Biochemist: The most distinctive residue of this site is an aspartate on a strand, with a lysine a few positions to either side. It belongs to a BLUF domain-containing protein, from a family that senses blue light through a bound flavin. The binder is a nanobody. Here are the two chains, each numbered sequentially.

Target: MIRVLYFSTAQSDISMADVDNIVALSAKKNGERNITGALAYNGRNFCQLLEGEHAVVKDLLNTIEEDARHTGFKVIDSKEITDRHFPDWSMMRVDGLDFSTVINAMNA

Starting nanobody: QVQLVETGGGLVQAGGSLRLSCVASGGTSSINSMGWFRQAPGKERDFVAGIFIDSGNTYYQDSVKGRFTISRDNAKNTVYLQMNSLKPEDTAVYYCKALVDSPSEKYLYDRVWGRGTLVTVSS

Backbone model:
Amino acid sequence: MIRVLYFSTAQSDISMADVDNIVALSAKKNGERNITGALAYNGRNFCQLLEGEHAVVKDLLNTIEEDARHTGFKVIDSKEITDRHFPDWSMMRVDGLDFSTVINAMNA
Amino acid sequence: QVQLVETGGGLVQAGGSLRLSCVASGGTSSINSMGWFRQAPGKERDFVAGIFIDSGNTYYQDSVKGRFTISRDNAKNTVYLQMNSLKPEDTAVYYCKALVDSPSEKYLYDRVWGRGTLVTVSS
Repeated sequence: MIRVLYFSTAQSDISMADVDNIVALSAKKNGERNITGALAYNGRNFCQLLEGEHAVVKDLLNTIEEDARHTGFKVIDSKEITDRHFPDWSMMRVDGLDFSTVINAMNA
Repeated sequence: QVQLVETGGGLVQAGGSLRLSCVASGGTSSINSMGWFRQAPGKERDFVAGIFIDSGNTYYQDSVKGRFTISRDNAKNTVYLQMNSLKPEDTAVYYCKALVDSPSEKYLYDRVWGRGTLVTVSS
């Protein structure tokens, strides 16, 4: 399995309701593909951690990179894992103005 | 093979300043991002600051915003952390980290850590 962290810039018209919808849809889709993780949003940028099988996570990252709701997509960490940090979460929403929670989770 | 070496740690009084340096060597053209983490005694390694190599954009943990500045000199393959207005809670071993292109697959990267440099802030 892999754990991957990416960073991006949300489009200027993204609302908190849009973020809530992204989280809900991600949780549903991730549950179907055995992907776990967390999403942080600070009012400007997304930072998302994804855990799952290599091919499945790679395919999801390709889809996310092409998503028009953000720009400047960049993977900023990746790690081979044997254990999930978020085993019970198809997508955990993280509150906060910085991304320390998801960034620090890459070291777990 | 990329290697990272931190320097600039030491003992400083609260309110003082230090500048940390992280010099990268080896296949440095393959570095995608660099950052600083810190580990206080008995705590987990904690994010401090990061910089994207291509854009130069920076991001910080809230507790250091306005006090710490990450910067880089691409010609020297060096990333700096300027730490101002230091507090006793900033006491930790500071580690440099790099994310390096892996030869295997898109979105797979190697993680490289430095050995760390100790910063002690006395009251």

That aspartate is the target's Asp77. What faces it?

Structural biologist: Two basic residues of the binder's CDR3, Lys97 and Arg111, both in modelled salt bridges with it. Every structure and every verdict we discuss is computed, not measured, so whether any design really binds is unknown. Each variant is built on the reference, the best design so far, and replaces it only if superior by the score.

Biochemist: Start with CDR3, then. What happens with p.Tyr109Phe and p.Arg111Asn together?

Structural biologist: The variant is far inferior by the score, and the model can't place it dependably. In the reference, binder Tyr109 rests on the target's Val75, while its backbone hydrogen-bonds to Ser78. Arg111 pairs with target Asp77, touches Ser78 and Lys79, and hydrogen-bonds to Asn107 and the backbone of Met106. Asparagine is much shorter than arginine, so it probably can't span those contacts, though the two substitutions aren't separated.

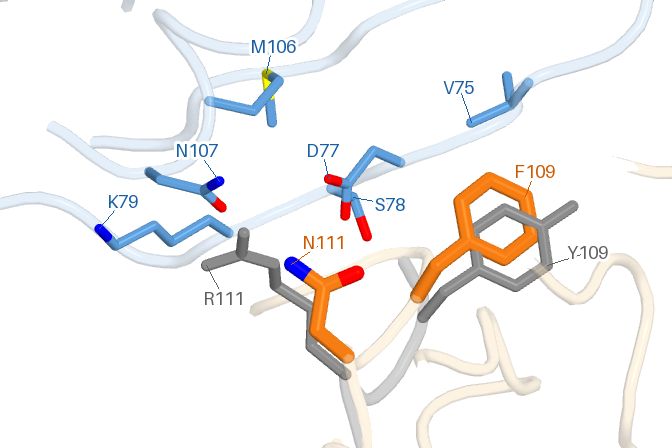
p.Tyr109Phe and p.Arg111Asn, modelled onto the reference's placement, with the old side chains gray, the new ones orange and target residues including Val75, Asp77 and Lys79 blue. Only one of the repeated predictions is pictured each time, with dashes for its possible hydrogen bonds; the description keeps to bonds found in a majority of the models.

Biochemist: Also in CDR3, how do p.Leu99Lys and p.Glu105Tyr fare?

Structural biologist: By the score, this variant too is far inferior, with no trustworthy placement. Leu99 of the binder covers the target's Ile76 and Asp77, whereas Glu105 only grazes Lys58. A likely reason is that lysine sets a charge against greasy Ile76, even with Asp77 nearby.

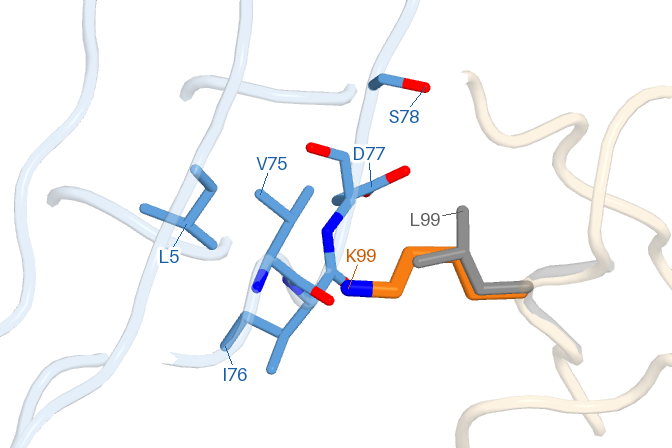
p.Leu99Lys, modelled onto the reference's placement, near the target's Val75, Ile76, Asp77 and Ser78.

Biochemist: What if Tyr107 loses only its hydroxyl, as p.Tyr107Phe, alongside p.Arg111Pro?

Structural biologist: Far inferior by the score, and again the model settles on no reliable arrangement. Binder Tyr107 lies against the target's Lys58, Leu61, Phe73 and Val75 and hydrogen-bonds to Asn62 and Glu65. Phenylalanine keeps the ring but can't make those hydrogen bonds, which may be costly. Proline also gives up Arg111's salt bridge with Asp77, so the blame can't be assigned.

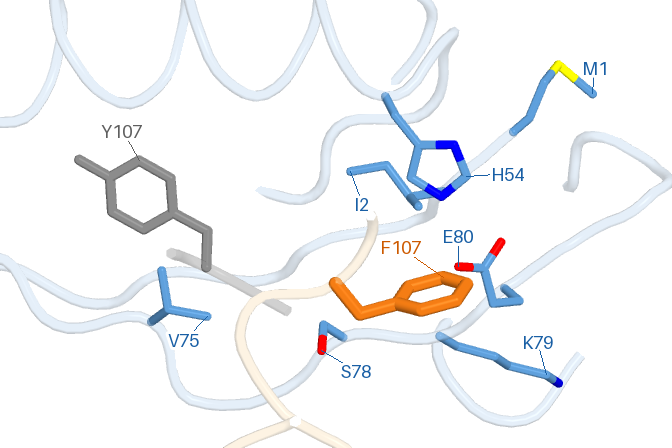
p.Tyr107Phe, modelled onto the reference's placement, with target residues including Ile2, His54, Val75 and Ser78.

Biochemist: Now one from CDR2 and one from CDR3: p.Asp54His with p.Leu99Ile?

Structural biologist: The score puts this variant far below the reference; it is inferior, and its contacts can't be trusted. Asp54 of the binder forms a salt bridge with the target's Lys74. Histidine lacks the negative charge, a plausible cause of the loss. Isoleucine is close to leucine in size and greasiness, so its share is unclear.

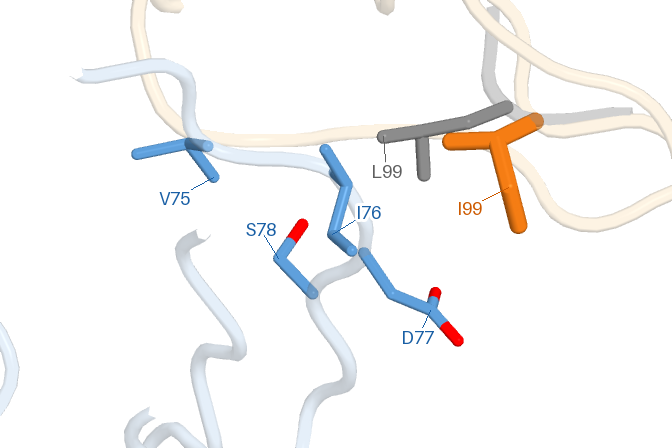
p.Leu99Ile beside the target's Val75, Ile76, Asp77 and Ser78.

Biochemist: Position 99 could take a ring instead. What about p.Leu99Tyr with p.Leu108Ala?

Structural biologist: It is far inferior by the score, without a confident placement. Binder Leu108 sits on the target's Ile2, and alanine is probably too small to cover it as well. Tyrosine at 99 changes size and polarity at once against Ile76 and Asp77, so either substitution could be responsible.

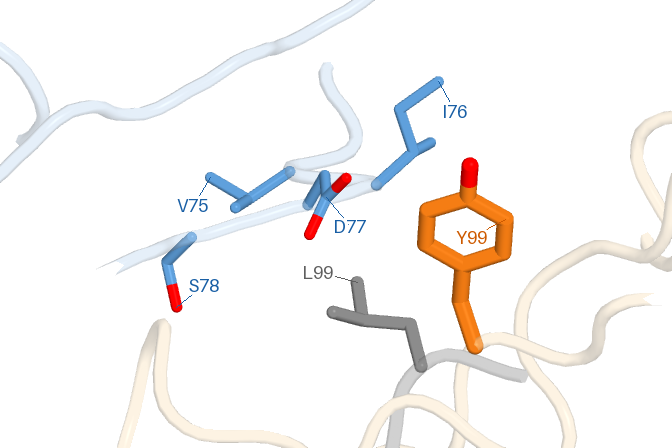
p.Leu99Tyr beside the target's Val75, Ile76, Asp77 and Ser78.

Biochemist: And stripping position 107 bare, p.Tyr107Gly with p.Arg111Ser?

Structural biologist: Much the same verdict: far inferior by the score, with the binder not firmly located. Glycine has no side chain to replace Tyr107's cover over the target's Leu61, Phe73 and Val75, or its hydrogen bonds to Asn62 and Glu65. That absence probably hurts, but serine also removes the salt bridge to Asp77.

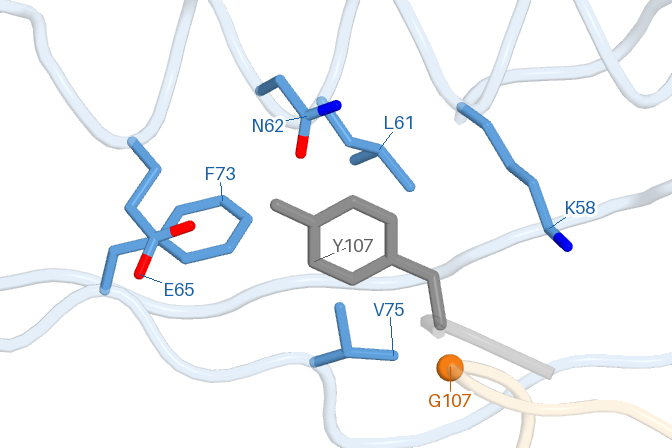
p.Tyr107Gly beside the target's Lys58, Leu61, Asn62, Glu65, Phe73 and Val75.

Biochemist: Back to CDR2, with p.Phe52Ile, and p.Lys97His in CDR3?

Structural biologist: This variant is far inferior by the score, and no stable interface emerges. Phe52 of the binder lies on the target's Phe7, Lys74 and Ile76; Lys97 pairs with Asp77. Histidine is mostly uncharged at neutral pH, so the salt bridge probably weakens. Isoleucine is greasy but has no ring, and its effect isn't isolated.

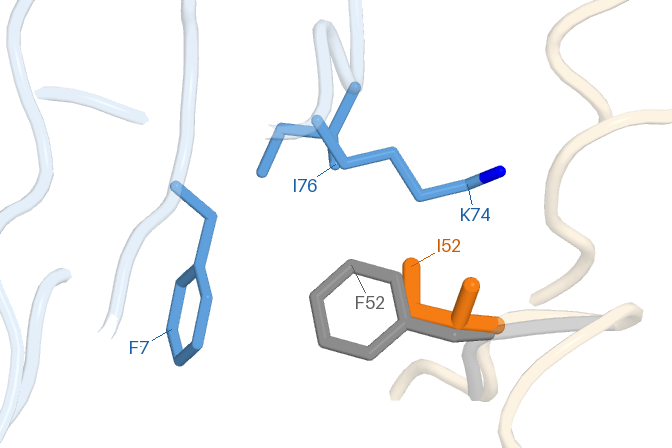
p.Phe52Ile, modelled onto the reference's placement, beside the target's Phe7, Lys74 and Ile76.

Biochemist: Here is a gentler pair, p.Ser33Ala in CDR1 and p.Leu99Ile in CDR3.

Structural biologist: Inferior by the score, plainly though not drastically, and still without a dependable placement. Binder Ser33 makes only slight contact with the target's Ile76, while Leu99 covers Ile76 and Asp77. Both changes are small, and the contacts don't explain the drop.

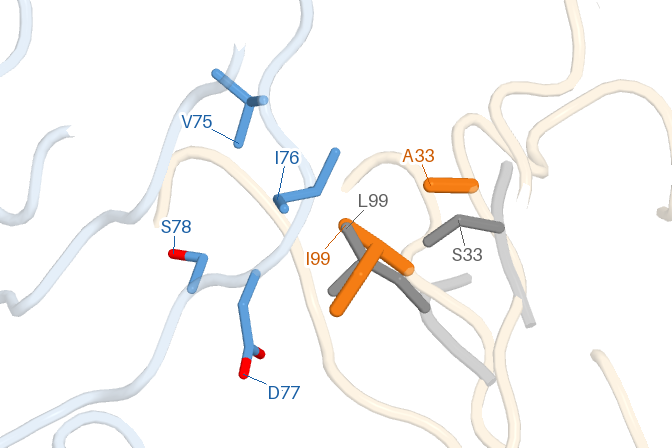
p.Ser33Ala and p.Leu99Ile near the target's Val75, Ile76, Asp77 and Ser78.

Biochemist: What do p.Phe52Val and p.Tyr59Lys do, both in CDR2?

Structural biologist: They leave the variant far inferior by the score, with its position on the target unresolved. Tyr59 of the binder rests on the target's Ile103, where lysine's charge is probably unwelcome. Valine is also smaller than Phe52, which covers Phe7, Lys74 and Ile76, so both sites are suspects.

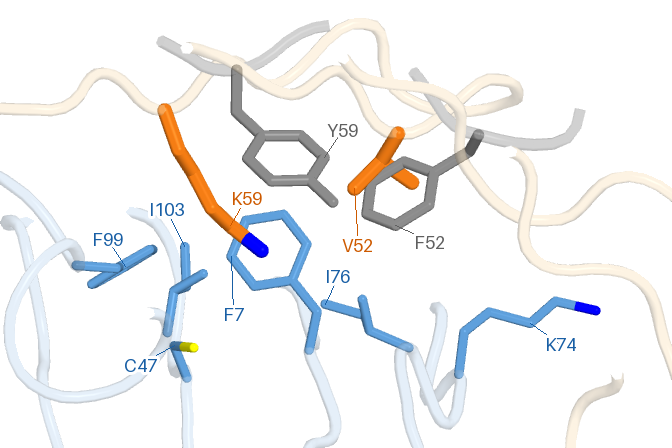
p.Phe52Val and p.Tyr59Lys near target residues including Phe7, Lys74, Ile76 and Ile103.

Biochemist: Two substitutions we have met separately, p.Leu99Lys and p.Tyr107Phe, now come together. The outcome?

Structural biologist: Far inferior by the score, and the model offers no credible interface. The hydroxyl that lets binder Tyr107 hydrogen-bond to the target's Asn62 and Glu65 is gone, a probable cost. Lysine also replaces the greasy contact of Leu99 with Ile76, so neither change stands alone as the cause.

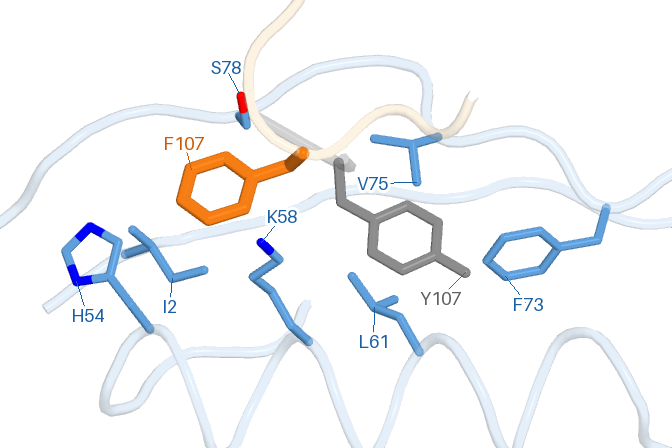
p.Tyr107Phe near target residues including Lys58, Leu61, Phe73 and Val75.

Biochemist: Consider p.Glu105Val with p.Leu108Phe, both in CDR3.

Structural biologist: This one is superior by the score and becomes the reference. Leu108 touches only the target's Ile2, while Phe108 reaches Ile2, Val4, His54 and Lys58. The larger aromatic side chain probably covers more surface. Val105 has no steady contact, replacing a glutamate that merely grazed Lys58, and binder Tyr107 now also lies against Glu65. The pair shares the credit.

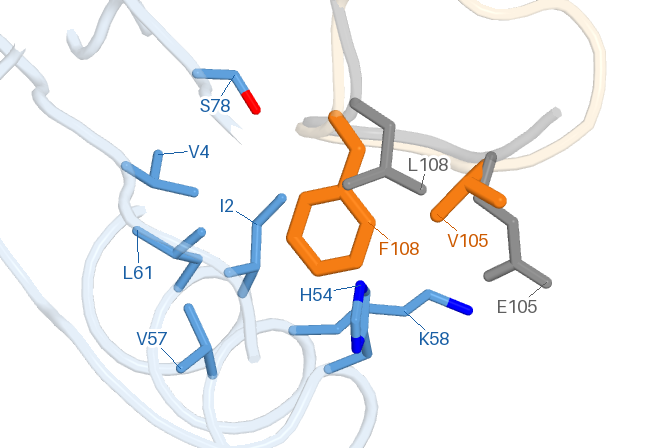
p.Glu105Val and p.Leu108Phe near target residues including Ile2, Val4, His54 and Lys58.

Biochemist: With Val105 and Phe108 carried forward, what do p.Leu99Phe and p.Tyr107Arg give?

Structural biologist: A variant far inferior by the score, not reliably placed. Arginine swaps Tyr107's ring for a charge beside the target's Leu61, Phe73 and Val75, probably a poor exchange even with Glu65 close by. Phenylalanine is bulkier than the Leu99 that covers Ile76 and Asp77, and may contribute.

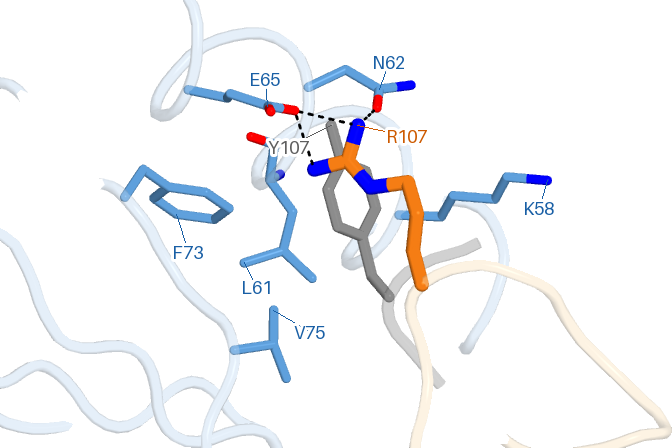
p.Tyr107Arg beside the target's Lys58, Leu61, Asn62, Glu65, Phe73 and Val75.

Biochemist: Next, p.Lys106Ile and p.Phe108Pro, neighbors in the same loop?

Structural biologist: The pair is far inferior by the score, and its interface can't be read with confidence. Binder Lys106 forms a salt bridge with the target's Glu65, which uncharged isoleucine can't do; that is one likely cost. Proline also lacks the ring that Phe108 lays over Ile2, Val4, His54 and Lys58.

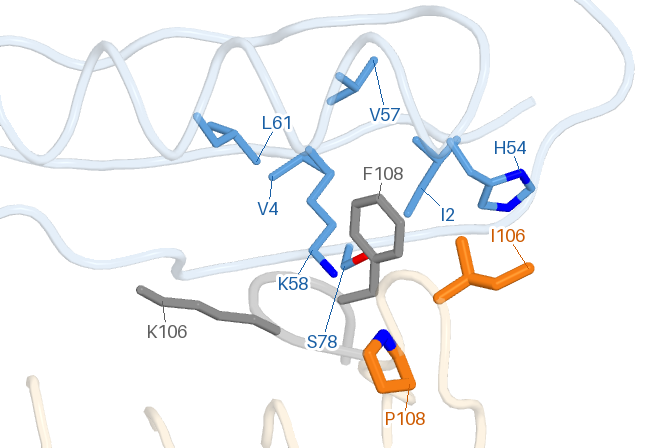
p.Lys106Ile and p.Phe108Pro near target residues including Ile2, Val4, His54 and Lys58.

Biochemist: Suppose the ring at 108 grows, p.Phe108Trp, with p.Tyr109Asn beside it.

Structural biologist: Neither superior nor inferior by the score: the two are about level, and the reference stays. Trp108 keeps the target's Ile2 but trades Val4, His54 and Lys58 for Ser78, Lys79 and Glu80. Asn109 touches Asp77, and its side chain hydrogen-bonds to the backbone of Val75 and Ser78; its own backbone still bonds to Ser78. Binder Asn32 also gains contacts with Lys74 and the backbone of Val75, but the Lys106 salt bridge with Glu65 disappears. Gains and losses probably offset each other.

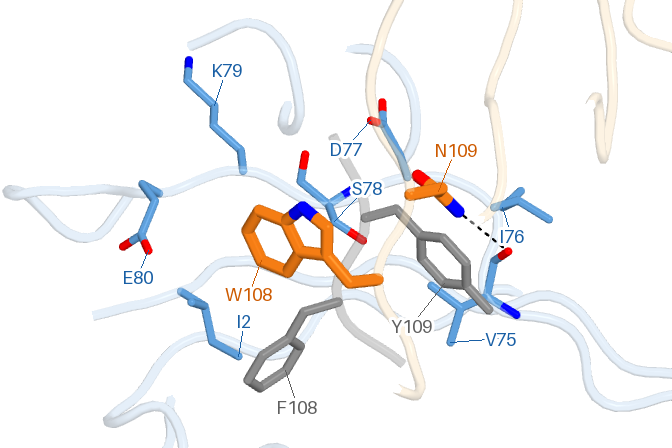
p.Phe108Trp and p.Tyr109Asn near target residues including Ile2, Val75, Asp77, Ser78 and Glu80.

Biochemist: How about p.Tyr107Gly with p.Phe108Pro?

Structural biologist: Inferior by the score, though this time there are contacts to read. Gly107 only brushes the target's Ile2, His54 and Glu80, and Pro108 keeps Ile2 alone. Two small residues probably can't replace two aromatic ones. The binder's Lys106 salt bridge with Glu65 and Tyr109's backbone bond to Ser78 also vanish. New side-chain hydrogen bonds from Ser33 and Lys97 to the backbone of Ile76 don't make up for it.

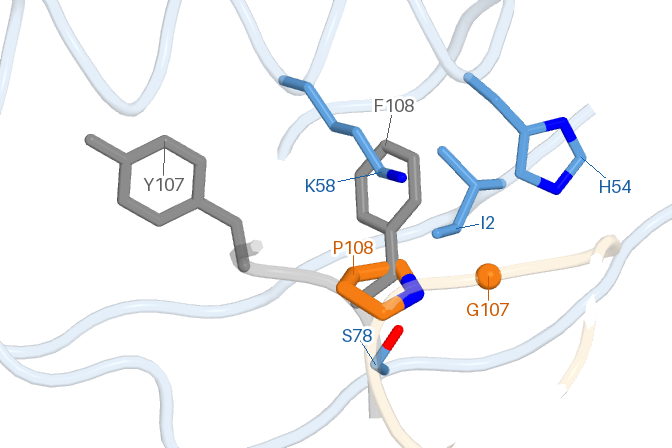
p.Tyr107Gly and p.Phe108Pro, with the old binder laid onto the variant's placement, near the target's Ile2, His54, Lys58 and Ser78.

Biochemist: Then p.Phe108Leu, restoring the original leucine, with p.Tyr109Asp?

Structural biologist: By the score it is far inferior, and the model can't fix its position. Binder Tyr109 lies on the target's Val75 and Ser78, and a negative charge against Val75 is probably unfavorable. Leucine also offers less surface than Phe108, so the loss may be shared.

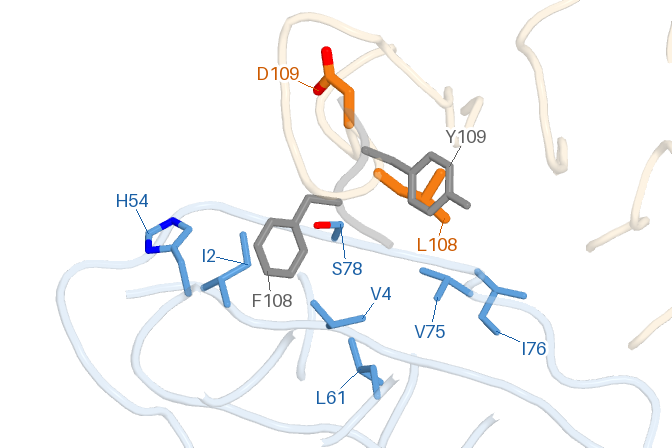
p.Phe108Leu and p.Tyr109Asp, modelled onto the reference's placement, near target residues including Ile2, Val4, His54 and Val75.

Biochemist: Arg111 can change while keeping its charge. What of p.Arg111Lys with p.Tyr107Phe?

Structural biologist: Far inferior by the score, again with no interface to rely on. Lysine could still pair with the target's Asp77 in principle, but that doesn't rescue the variant. The missing Tyr107 hydroxyl, with its hydrogen bonds to Asn62 and Glu65, is a plausible cause, though lysine isn't cleared.

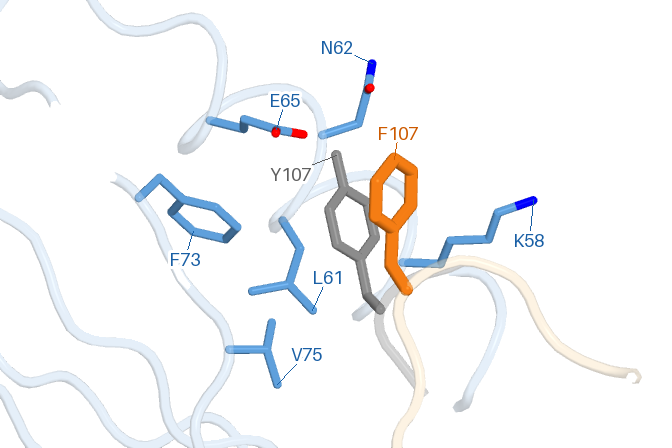
p.Tyr107Phe, modelled onto the reference's placement, beside the target's Lys58, Leu61, Asn62, Glu65, Phe73 and Val75.

Biochemist: And p.Ser33Val in CDR1 with p.Arg111Gln in CDR3?

Structural biologist: Superior by the score, so both enter the reference. Val33 now rests on the target's Ile76, which Ser33 barely met; greasy against greasy is a likely gain. Gln111 gives up the salt bridge but still hydrogen-bonds to Asp77 and touches Lys79, without arginine's like charge there. It loses the hydrogen bond to Asn107. Which substitution helps more isn't known.

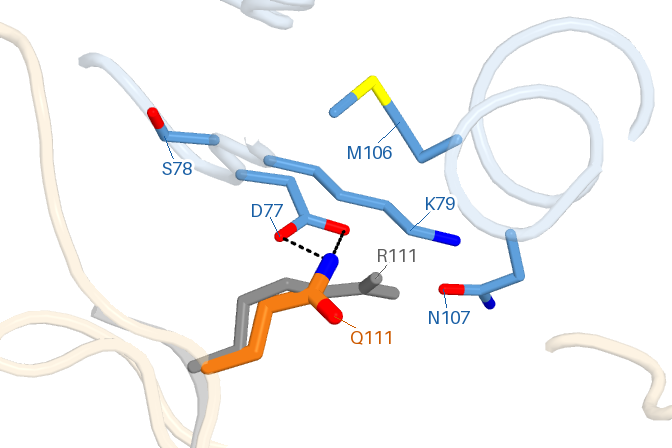
p.Arg111Gln near the target's Asp77, Ser78, Lys79, Met106 and Asn107.

Biochemist: On that new reference, what do p.Tyr107Leu and p.Phe108Pro do?

Structural biologist: They make it inferior by the score. Leu107 moves to the target's Ile2 and Glu80, abandoning Tyr107's surface around Leu61 and Phe73 and its hydrogen bonds to Asn62 and Glu65. Pro108 holds only Ile2. Binder Lys106 swaps its Glu65 salt bridge for contact with His54, and Leu99 adds Ser78. Leucine has neither ring nor hydroxyl, which probably matters, but proline is there too.

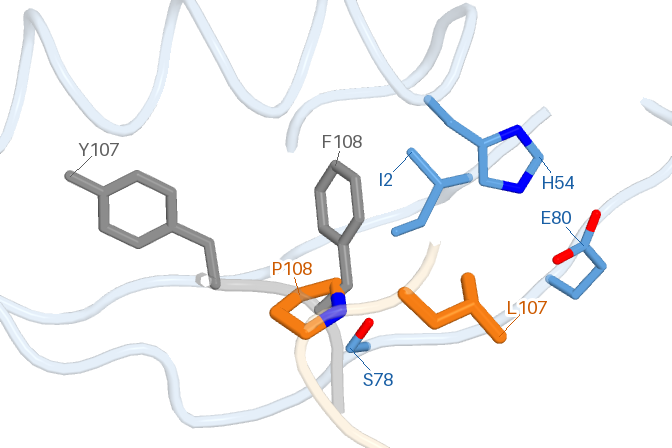
p.Tyr107Leu and p.Phe108Pro, with the old binder laid onto the variant's placement, near the target's Ile2, His54, Ser78 and Glu80.

Biochemist: Which design stands at the end, and what does this target want from a binder?

Structural biologist: The best is the reference carrying Val33, Val105, Phe108 and Gln111, predicted to be far superior to the start by the score.

Final design: QVQLVETGGGLVQAGGSLRLSCVASGGTSSINVMGWFRQAPGKERDFVAGIFIDSGNTYYQDSVKGRFTISRDNAKNTVYLQMNSLKPEDTAVYYCKALVDSPSVKYFYDQVWGRGTLVTVSS

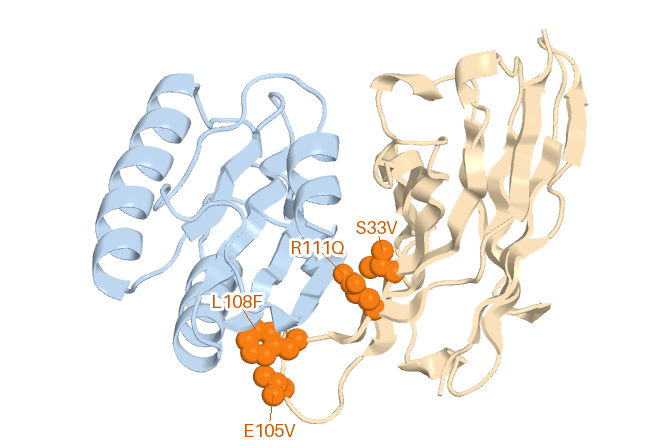
The whole final complex, with the target pale blue, the binder pale orange and the side chains that differ from the start shown as orange spheres.

Structural biologist: The predictions favor a CDR3 built around Tyr107, whose ring covers the target's Leu61, Phe73 and Val75 while its hydroxyl serves Asn62 and Glu65. Phenylalanine, leucine, glycine and arginine all fail there, though always with a partner change. Position 108 favors a large aromatic over Ile2, Val4 and His54: tryptophan holds level in its pair, while variants with alanine, proline or leucine there fall behind.

Leucine suits position 99, against Ile76 and Asp77; every variant replacing it does worse, again never alone. Around it, a greasy Val33 and an aromatic Phe52 suit Ile76, and Tyr59 suits Ile103. Lysines at 97 and 106 answer Asp77 and Glu65. At 111, glutamine works in its pair, so a full charge isn't essential, while the shorter residues tried there fail in theirs. Position 109 accepts tyrosine or, in one level pair, asparagine; the variant with aspartate does badly.

Asp54 is less certain: its one replacement does badly, yet its salt bridge with Lys74 isn't among the final design's contacts. The framework contacts of Phe37, Asp46, Phe47 and Trp113 with the helix from Ser100 to Asn107 are never tested. Above all, the predictions advise against putting charges on the greasy patches, or shrinking the aromatic side chains that cover them.